# Design review of a minibinder against UPF0102 protein C8N44_12159

The target was the UPF0102 protein C8N44_12159 from Rhodobacterales.

Target sequence: MPFDVMPDAGRQLRGLTSYHAGCAAEDGVAAEYERQGCTVLRRRWRGRAGEIDLIAEKDGALIFVEVKKSRSFAAAAARITTRQVGRIFAAAEEYAFAGPRGSLTDFRVDLALVDAHGSVELRENAFAWM

Starting binder sequence: MPIRFRTADLAYAAWVLRQIRELERAGRGVEDDPGLAPMLDRLLRRLARLSPEERAEFVRQVEEIVEQR

Backbone model:
Amino acid sequence: MPFDVMPDAGRQLRGLTSYHAGCAAEDGVAAEYERQGCTVLRRRWRGRAGEIDLIAEKDGALIFVEVKKSRSFAAAAARITTRQVGRIFAAAEEYAFAGPRGSLTDFRVDLALVDAHGSVELRENAFAWM
Amino acid sequence: MPIRFRTADLAYAAWVLRQIRELERAGRGVEDDPGLAPMLDRLLRRLARLSPEERAEFVRQVEEIVEQR
Repeated sequence: MPFDVMPDAGRQLRGLTSYHAGCAAEDGVAAEYERQGCTVLRRRWRGRAGEIDLIAEKDGALIFVEVKKSRSFAAAAARITTRQVGRIFAAAEEYAFAGPRGSLTDFRVDLALVDAHGSVELRENAFAWM
Repeated sequence: MPIRFRTADLAYAAWVLRQIRELERAGRGVEDDPGLAPMLDRLLRRLARLSPEERAEFVRQVEEIVEQR
């Protein structure tokens, strides 16, 4: 992310720092999915309904990942709103159905937790269980 | 051929059902969570497009997920 000339350099620096911190967490999550045999297809993909942090594929099924920096699953779950869940699923469907298998495409939505130490914990199909 | 549902469709329905049950346990309704009504509407429209046999199996699988918690 380049710095443009702006009236408030403090806000620009904070934005850039937040972007880099988000990228590091997402890179760790991407590496974990790759270690488990998945192929990462997209990062920070923006659909009409919202943004998906990471999109992966394994065995012909798509995996849509919401990345949360949190100390625990309970804390991460408490910060997820109903509107966010609705947008995540709508955006995931948009991506999946635009692909070659259309509405026949199977997919799931995972939650990935990243703690302050950079440790990654994957909660597969998290919204089925929370 | 066995009836198969997308993993995400089952997860979506299970999550929505849990939110409704939580509201009801607190004496509240879907109207108290404005983000939930559109999700429920979408779910109901999808169920309406299924055959009776498909709806019964979908509901059964969703209830199984919710009960396993």

All structures and effects on binding described here were computed rather than measured, and they may be mistaken.

## Trial 1: R6P and R46K

With R6P in the binder's opening loop and R46K in helix 2, predicted binding was stronger than for the starting design. R6 had rested against target F97 and hydrogen-bonded to the backbone of target S103. Proline made no steady contact, and binder T7 lost its backbone hydrogen bond to target D106. K46, still positively charged, kept the salt bridge to target E93. These contacts did not explain the gain, and neither swap was tested alone. Both were carried forward in the parent, the best design so far.

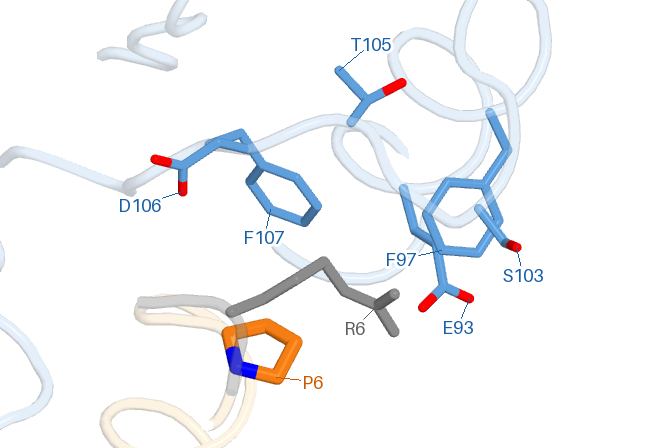
R6P near target F97, S103 and D106, with the old side chain in gray, the new one in orange and target residues in blue. The close-ups each come from a single predicted structure, whose polar contacts are dashed; the text goes by what most predictions agree on, which may be fewer bonds.

## Trial 2: L36Y

The helix 2 swap L36Y was predicted to be very damaging. Tyrosine lay against target T82 as leucine had, but binder D33 lost its hydrogen bond and packing with that threonine, and binder M39 lost touch with target V85. The larger ring probably disturbed its neighbours. The parent was kept.

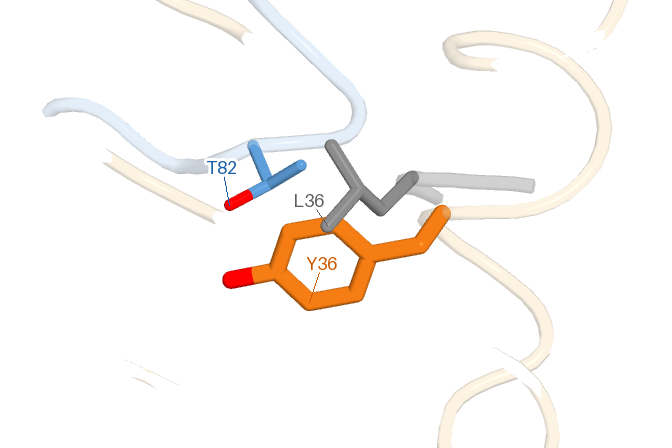
L36Y beside target T82.

## Trial 3: A11L, Y12S, R18F and R69L

Combining A11L, Y12S and R18F in helix 1 with R69L at the C-terminus made predicted binding far weaker. In the parent, A11 touched target A128 and Y12 touched target F89, while R18 and R69 hydrogen-bonded to the target backbone at A128 and W129, respectively. The variant could not be placed reliably. Crowding at position 11, a missing aromatic ring and lost hydrogen-bond donors were all plausible causes.

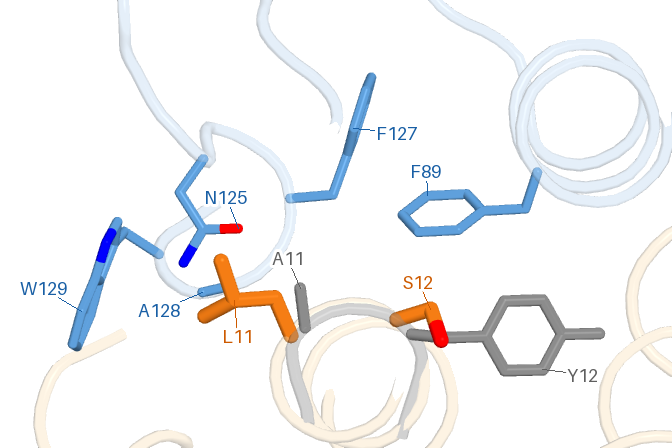
A11L and Y12S, laid onto the parent's pose, near target F89 and A128.

## Trial 4: A14L, Q19R, L36A and K46R

A variant with A14L and Q19R in helix 1 and L36A and K46R in helix 2 was predicted to bind much worse, and its position on the target was uncertain. Previously, A14 had met target A128, Q19 had grazed target T82 and M130, and L36 had leaned on target T82. Arginine at 46 had already paired with target E93 in the starting design, so the other swaps were likelier causes.

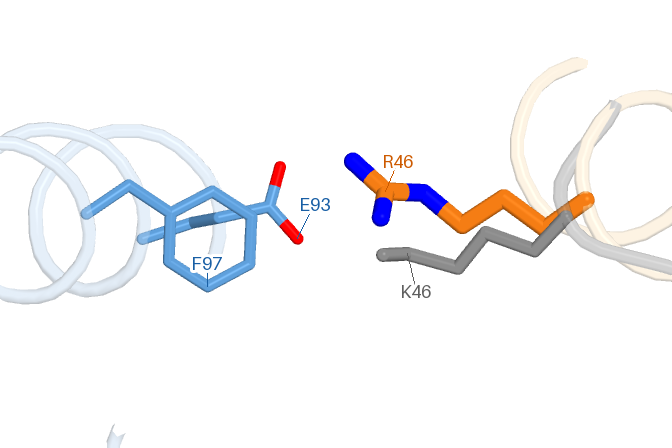
K46R, superimposed on the parent's pose, with target E93 and F97.

## Trial 5: D33Q and R42K

The loop swap D33Q and the helix 2 swap R42K together made the modelled interface deteriorate sharply. D33 had hydrogen-bonded to target T82. R42 had formed a salt bridge with target E93, touched target A90 and hydrogen-bonded to the backbone of target F89. Lysine kept the charge but lacked arginine's broad array of donors, which may have mattered. With paired swaps and no dependable model of the complex, the cause stayed open.

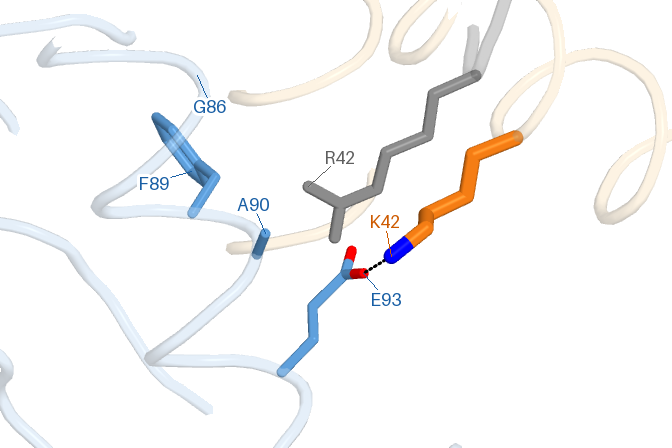
R42K among target F89, A90 and E93.

## Trial 6: W15A and D33L

After W15A in helix 1 and D33L in the loop, predicted binding was much weaker, and no trustworthy arrangement emerged. W15 had covered a hydrophobic patch formed by target V85, F127 and M130. Alanine was presumably too small to do so, and the leucine side chain could not replace the hydrogen bond from D33 to target T82.

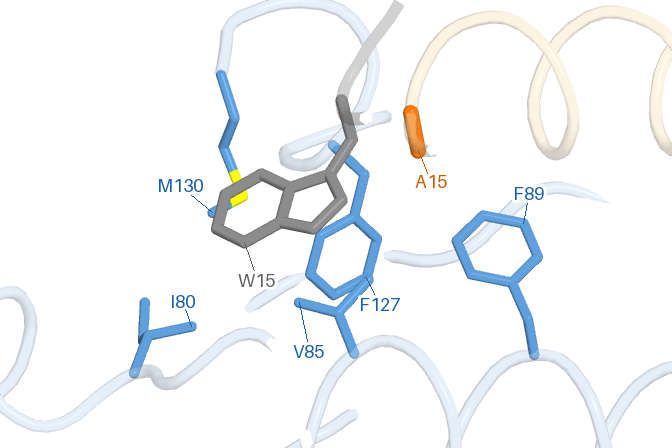
W15A facing target V85, F127 and M130.

## Trial 7: Q68R

Q68R, in helix 3, was predicted to be tolerated. Arginine lay against target W129 as glutamine had, and binder R18 gained contact with target M130. Packing against this tryptophan apparently did not depend on charge. With no clear gain, the swap was not kept.

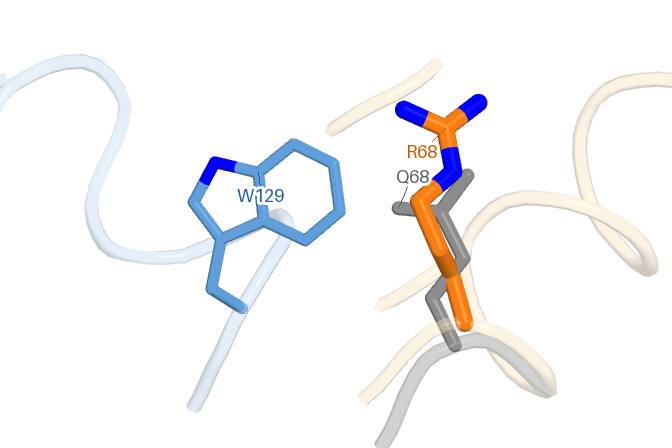
Q68R next to target W129.

## Trial 8: R18Y, L36G, K46H and R69V

R18Y in helix 1, L36G and K46H in helix 2, and the terminal R69V were together predicted to be severely damaging. They replaced the arginines that bonded to the target backbone at A128 and W129, the leucine on target T82 and the lysine paired with target E93. Histidine is mostly uncharged and glycine tends to loosen helices, but the complex was too uncertain to support any one explanation.

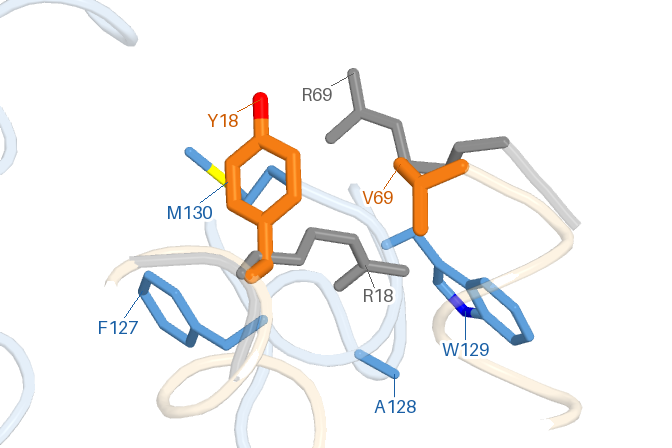
R18Y and R69V, overlaid on the parent's pose, near target A128, W129 and M130.

## Trial 9: W15Y, M39L, R42V and Q68V

With W15Y, M39L, R42V and Q68V spread over its three helices, the binder was predicted to bind far worse and had no reliable placement. In the parent, W15 covered the hydrophobic patch, M39 sat on target V85 and G86, R42 paired with target E93, and Q68 met target W129. Valine could not form that salt bridge and generally suits helices poorly. The effect of tyrosine at 15 could not be separated out.

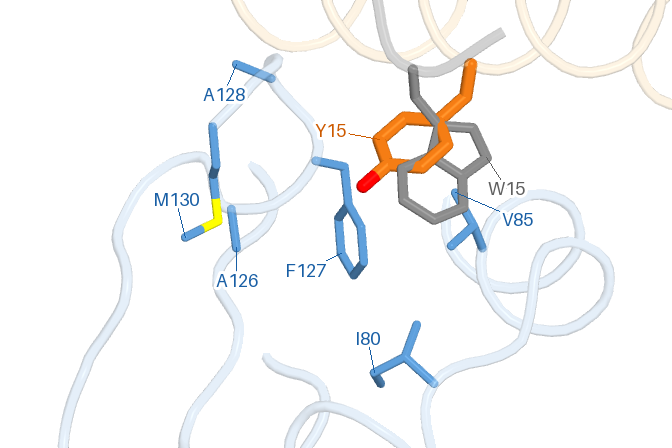
W15Y with target V85, F127 and M130.

## Trial 10: K46F and R69Q

K46F in helix 2 and R69Q at the C-terminus caused the modelled interface to deteriorate greatly. The salt bridge to target E93 and the hydrogen bond to the backbone of target W129 disappeared, and neither new residue found a lasting partner. The binder also shifted. Its D9 no longer sat near the like charge of target E93, but any relief seemed too small to offset the losses.

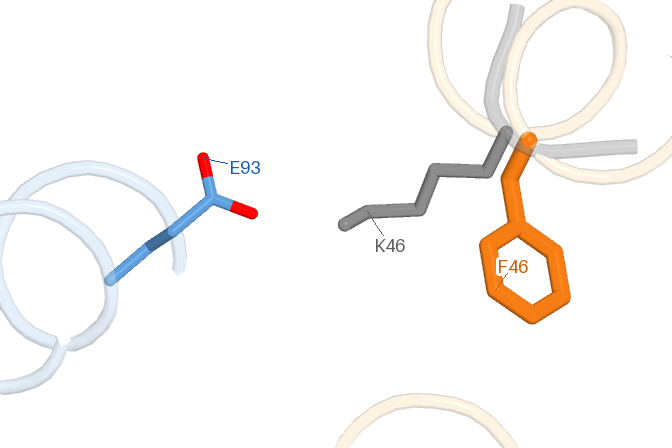
K46F and target E93.

## Trial 11: R18V

R18V in helix 1 left predicted binding about the same. Arginine had hydrogen-bonded to the backbone of target A128 and rested on target W129, whereas valine only brushed target M130. Those arginine contacts therefore seemed dispensable, although the parent retained R18.

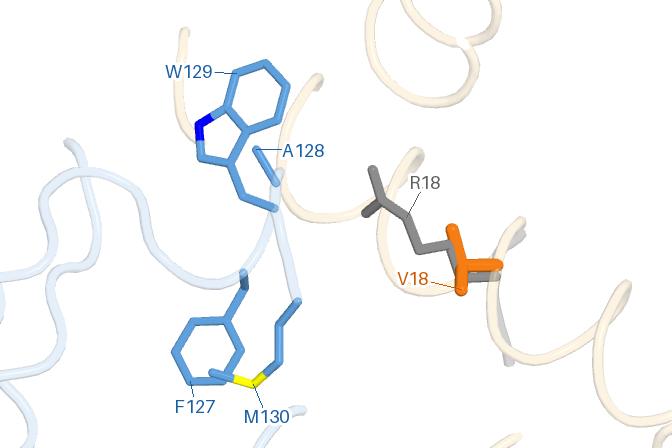
R18V near target A128, W129 and M130.

## Trial 12: A8L, Y12L, Q19V and Q68M

The helix 1 swaps A8L, Y12L and Q19V, joined by Q68M in helix 3, gave far weaker predicted binding. A8 had fitted against target F107 and Y12 against target F89. Q19 had made only glancing contact, and Q68 had touched target W129. Leucine may have been too bulky at 8 or a poor substitute for the ring at 12, but there was no convincing bound structure to settle it.

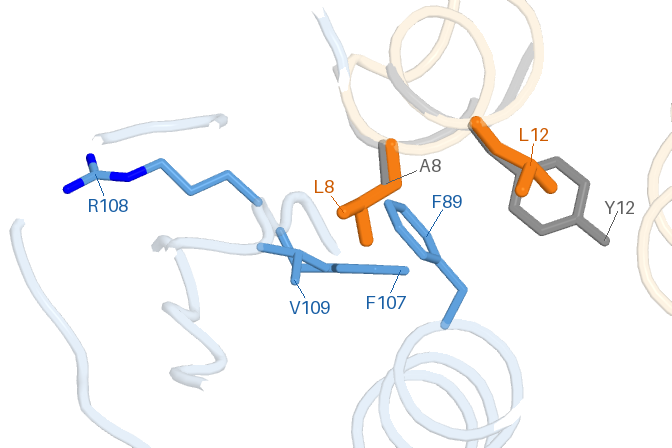
A8L and Y12L, placed on the parent's pose, with target F89 and F107.

## Trial 13: A11T and I65A

The binder carrying A11T in helix 1 and I65A in helix 3 was predicted to bind worse. T11 touched target F127 as well as A128, but A65 lost the contacts that isoleucine had made with target A128 and W129. Binder R18 also left that tryptophan, gaining a hydrogen bond to the backbone of target F127. Reduced cover of target W129 was a possible cause, though neither swap was isolated.

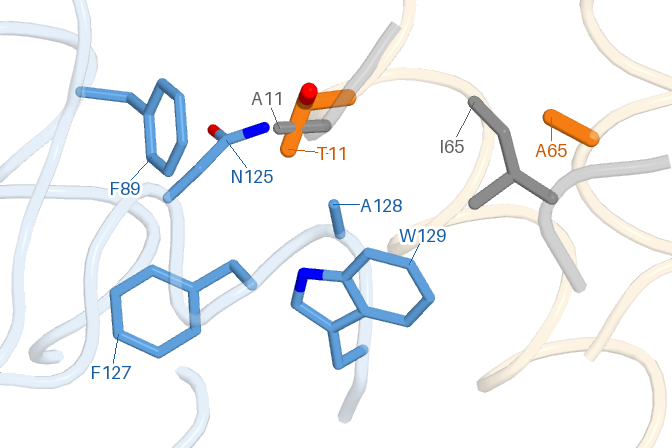
A11T and I65A around target F127, A128 and W129.

## Trial 14: W15F

W15F, alone in helix 1, was predicted to be advantageous. Phenylalanine kept the contacts with target V85, F127 and M130 and also reached target T82. The smaller, wholly nonpolar ring probably fitted this largely hydrophobic patch more neatly than the indole had. This variant became the parent.

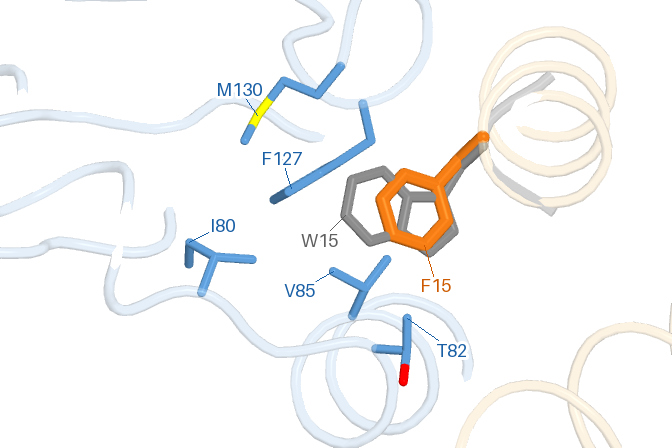
W15F amid target T82, V85, F127 and M130.

## Trial 15: A8G, A11S, I20V and G29P

A8G, A11S and I20V in helix 1, with G29P in the following loop, were predicted to be tolerated but brought no clear gain. G8 traded packing against target F107 for a backbone-to-backbone hydrogen bond with it. S11 stayed on target A128 and hydrogen-bonded to target N125, and binder P6 settled against target L104, T105 and F107. Positions 20 and 29 had no steady target contact before or after. Binder A14 and I65 both lost target A128, perhaps cancelling the gains. The parent was unchanged.

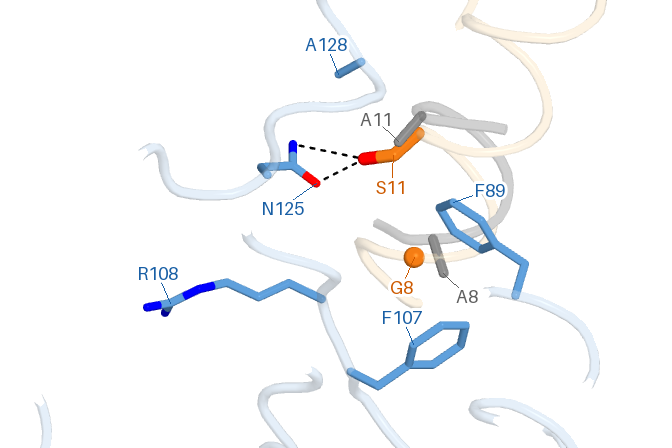
A11S and A8G near target F107, N125 and A128.

## Trial 16: A8G, Q19N, G29P and L40R

When A8G and Q19N in helix 1 were combined with the loop swap G29P and L40R in helix 2, the modelled interface improved. G8 again bonded to the backbone of target F107, possibly because losing the methyl group allowed a closer approach. Binder P6 gained packing with target T105 and F107, and binder T7 gained a hydrogen bond to target D106. N19 kept the hydrogen bond that Q19 made to the backbone of target M130 in the parent, but no longer touched target T82. Neither P29 nor R40 engaged the target steadily.

All four swaps entered the parent. None could be credited individually, especially as A8G and G29P had also appeared in the neutral trial 15.

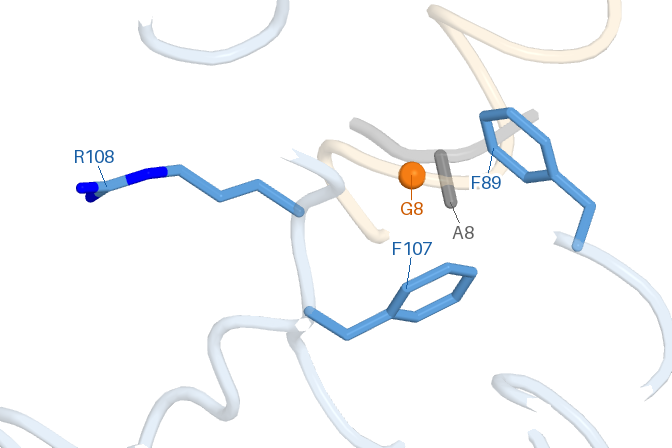
A8G beside target F89, F107 and R108.

## Trial 17: D9Q and Q68L

With D9Q in helix 1 and Q68L in helix 3, predicted binding hardly changed. Q9 removed a negative charge near target E93 and leaned on target F107, L68 maintained the contact with target W129, and binder A11 reached target F89. The contacts did not explain why such favorable-looking changes brought no benefit. Neither swap was kept.

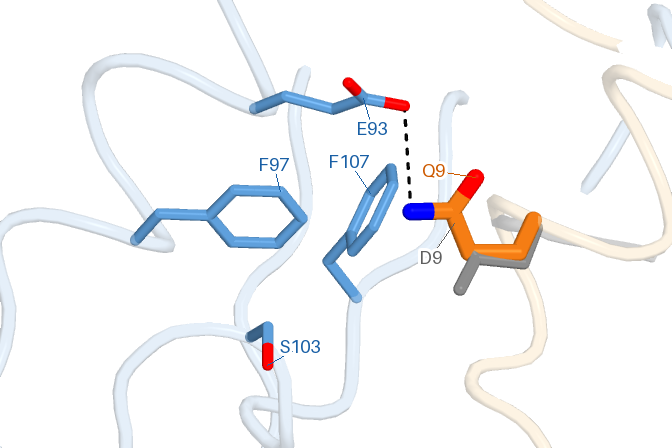
D9Q with target E93 and F107.

## Trial 18: P34D and I65L

The loop swap P34D and the helix 3 swap I65L were predicted to be neutral as a pair. Where proline had skimmed target R83, aspartate formed a salt bridge with it. L65 held on to target W129 but lost target A128. The effects may have offset each other, or both may have been small. The parent stayed as it was.

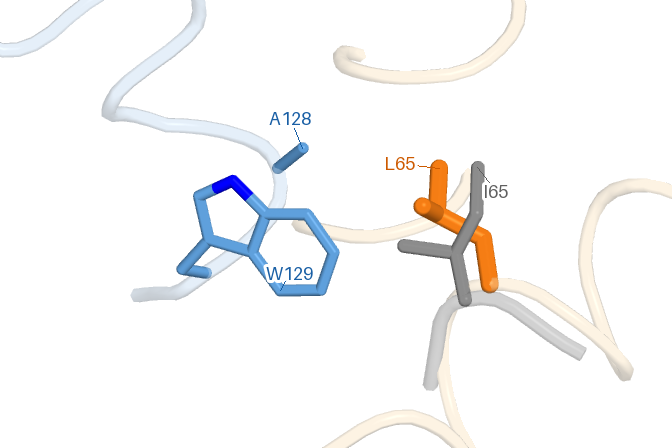
I65L alongside target A128 and W129.

## Trial 19: R18I and L36H

R18I in helix 1 and L36H in helix 2 produced a variant predicted to bind much worse. I18 lost arginine's hydrogen bond and packing, only grazing target A128 and M130, and H36 scarcely reached target T82. Binder F15 and N19 both lost target M130. New contacts from binder M39 to target T82 and from binder R69 to target W129 did not compensate. The earlier single swaps R18V and L36Y pointed to position 36 as the likelier cause.

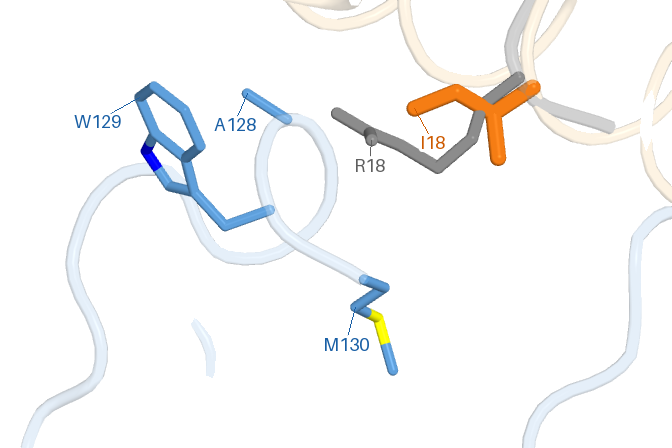
R18I close to target A128, W129 and M130.

## The final design

The best design came from trial 16 and carried R6P, A8G, W15F, Q19N, G29P, L40R and R46K. It was predicted to bind far better than the starting design, and its interface was modelled with confidence.

Final binder sequence: MPIRFPTGDLAYAAFVLRNIRELERAGRPVEDDPGLAPMRDRLLRKLARLSPEERAEFVRQVEEIVEQR

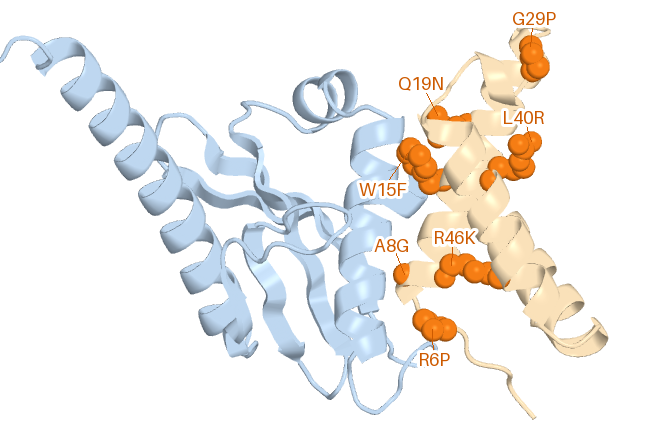
The whole final complex, with the target in pale blue, the binder in pale orange and side chains that differ from the start as orange spheres.

## What the predictions favored

Binder helix 1 carried much of the modelled interface. The clearest preference was for phenylalanine over tryptophan at position 15, against target T82, V85, F127 and M130. The better designs also kept an aromatic Y12 on target F89 and small residues at 8 and 11, with binder positions 6 to 8 running along target L104 to R108. Evidence for those positions came only from combined swaps.

Helix 2 and the loop before it supplied leucine at 36 and a hydrogen-bonding aspartate at 33 for target T82, and methionine at 39 for target V85 and G86. The predictions favored positive side chains facing target E93, here binder R42 and K46. In helix 3, a sizeable aliphatic residue at 65 suited target W129, while position 68 accepted glutamine, arginine or leucine. Binder positions 9, 18 and 34 also allowed some variation.

The predictions argued most directly against replacing binder L36, since every variant that did so fared far worse. With less certainty, because the swaps came in groups, they also disfavored leucine at binder positions 8 or 11, loss of the ring at 12 or 15, replacement of D33, alanine at 65, and removal of the positive charges facing target E93.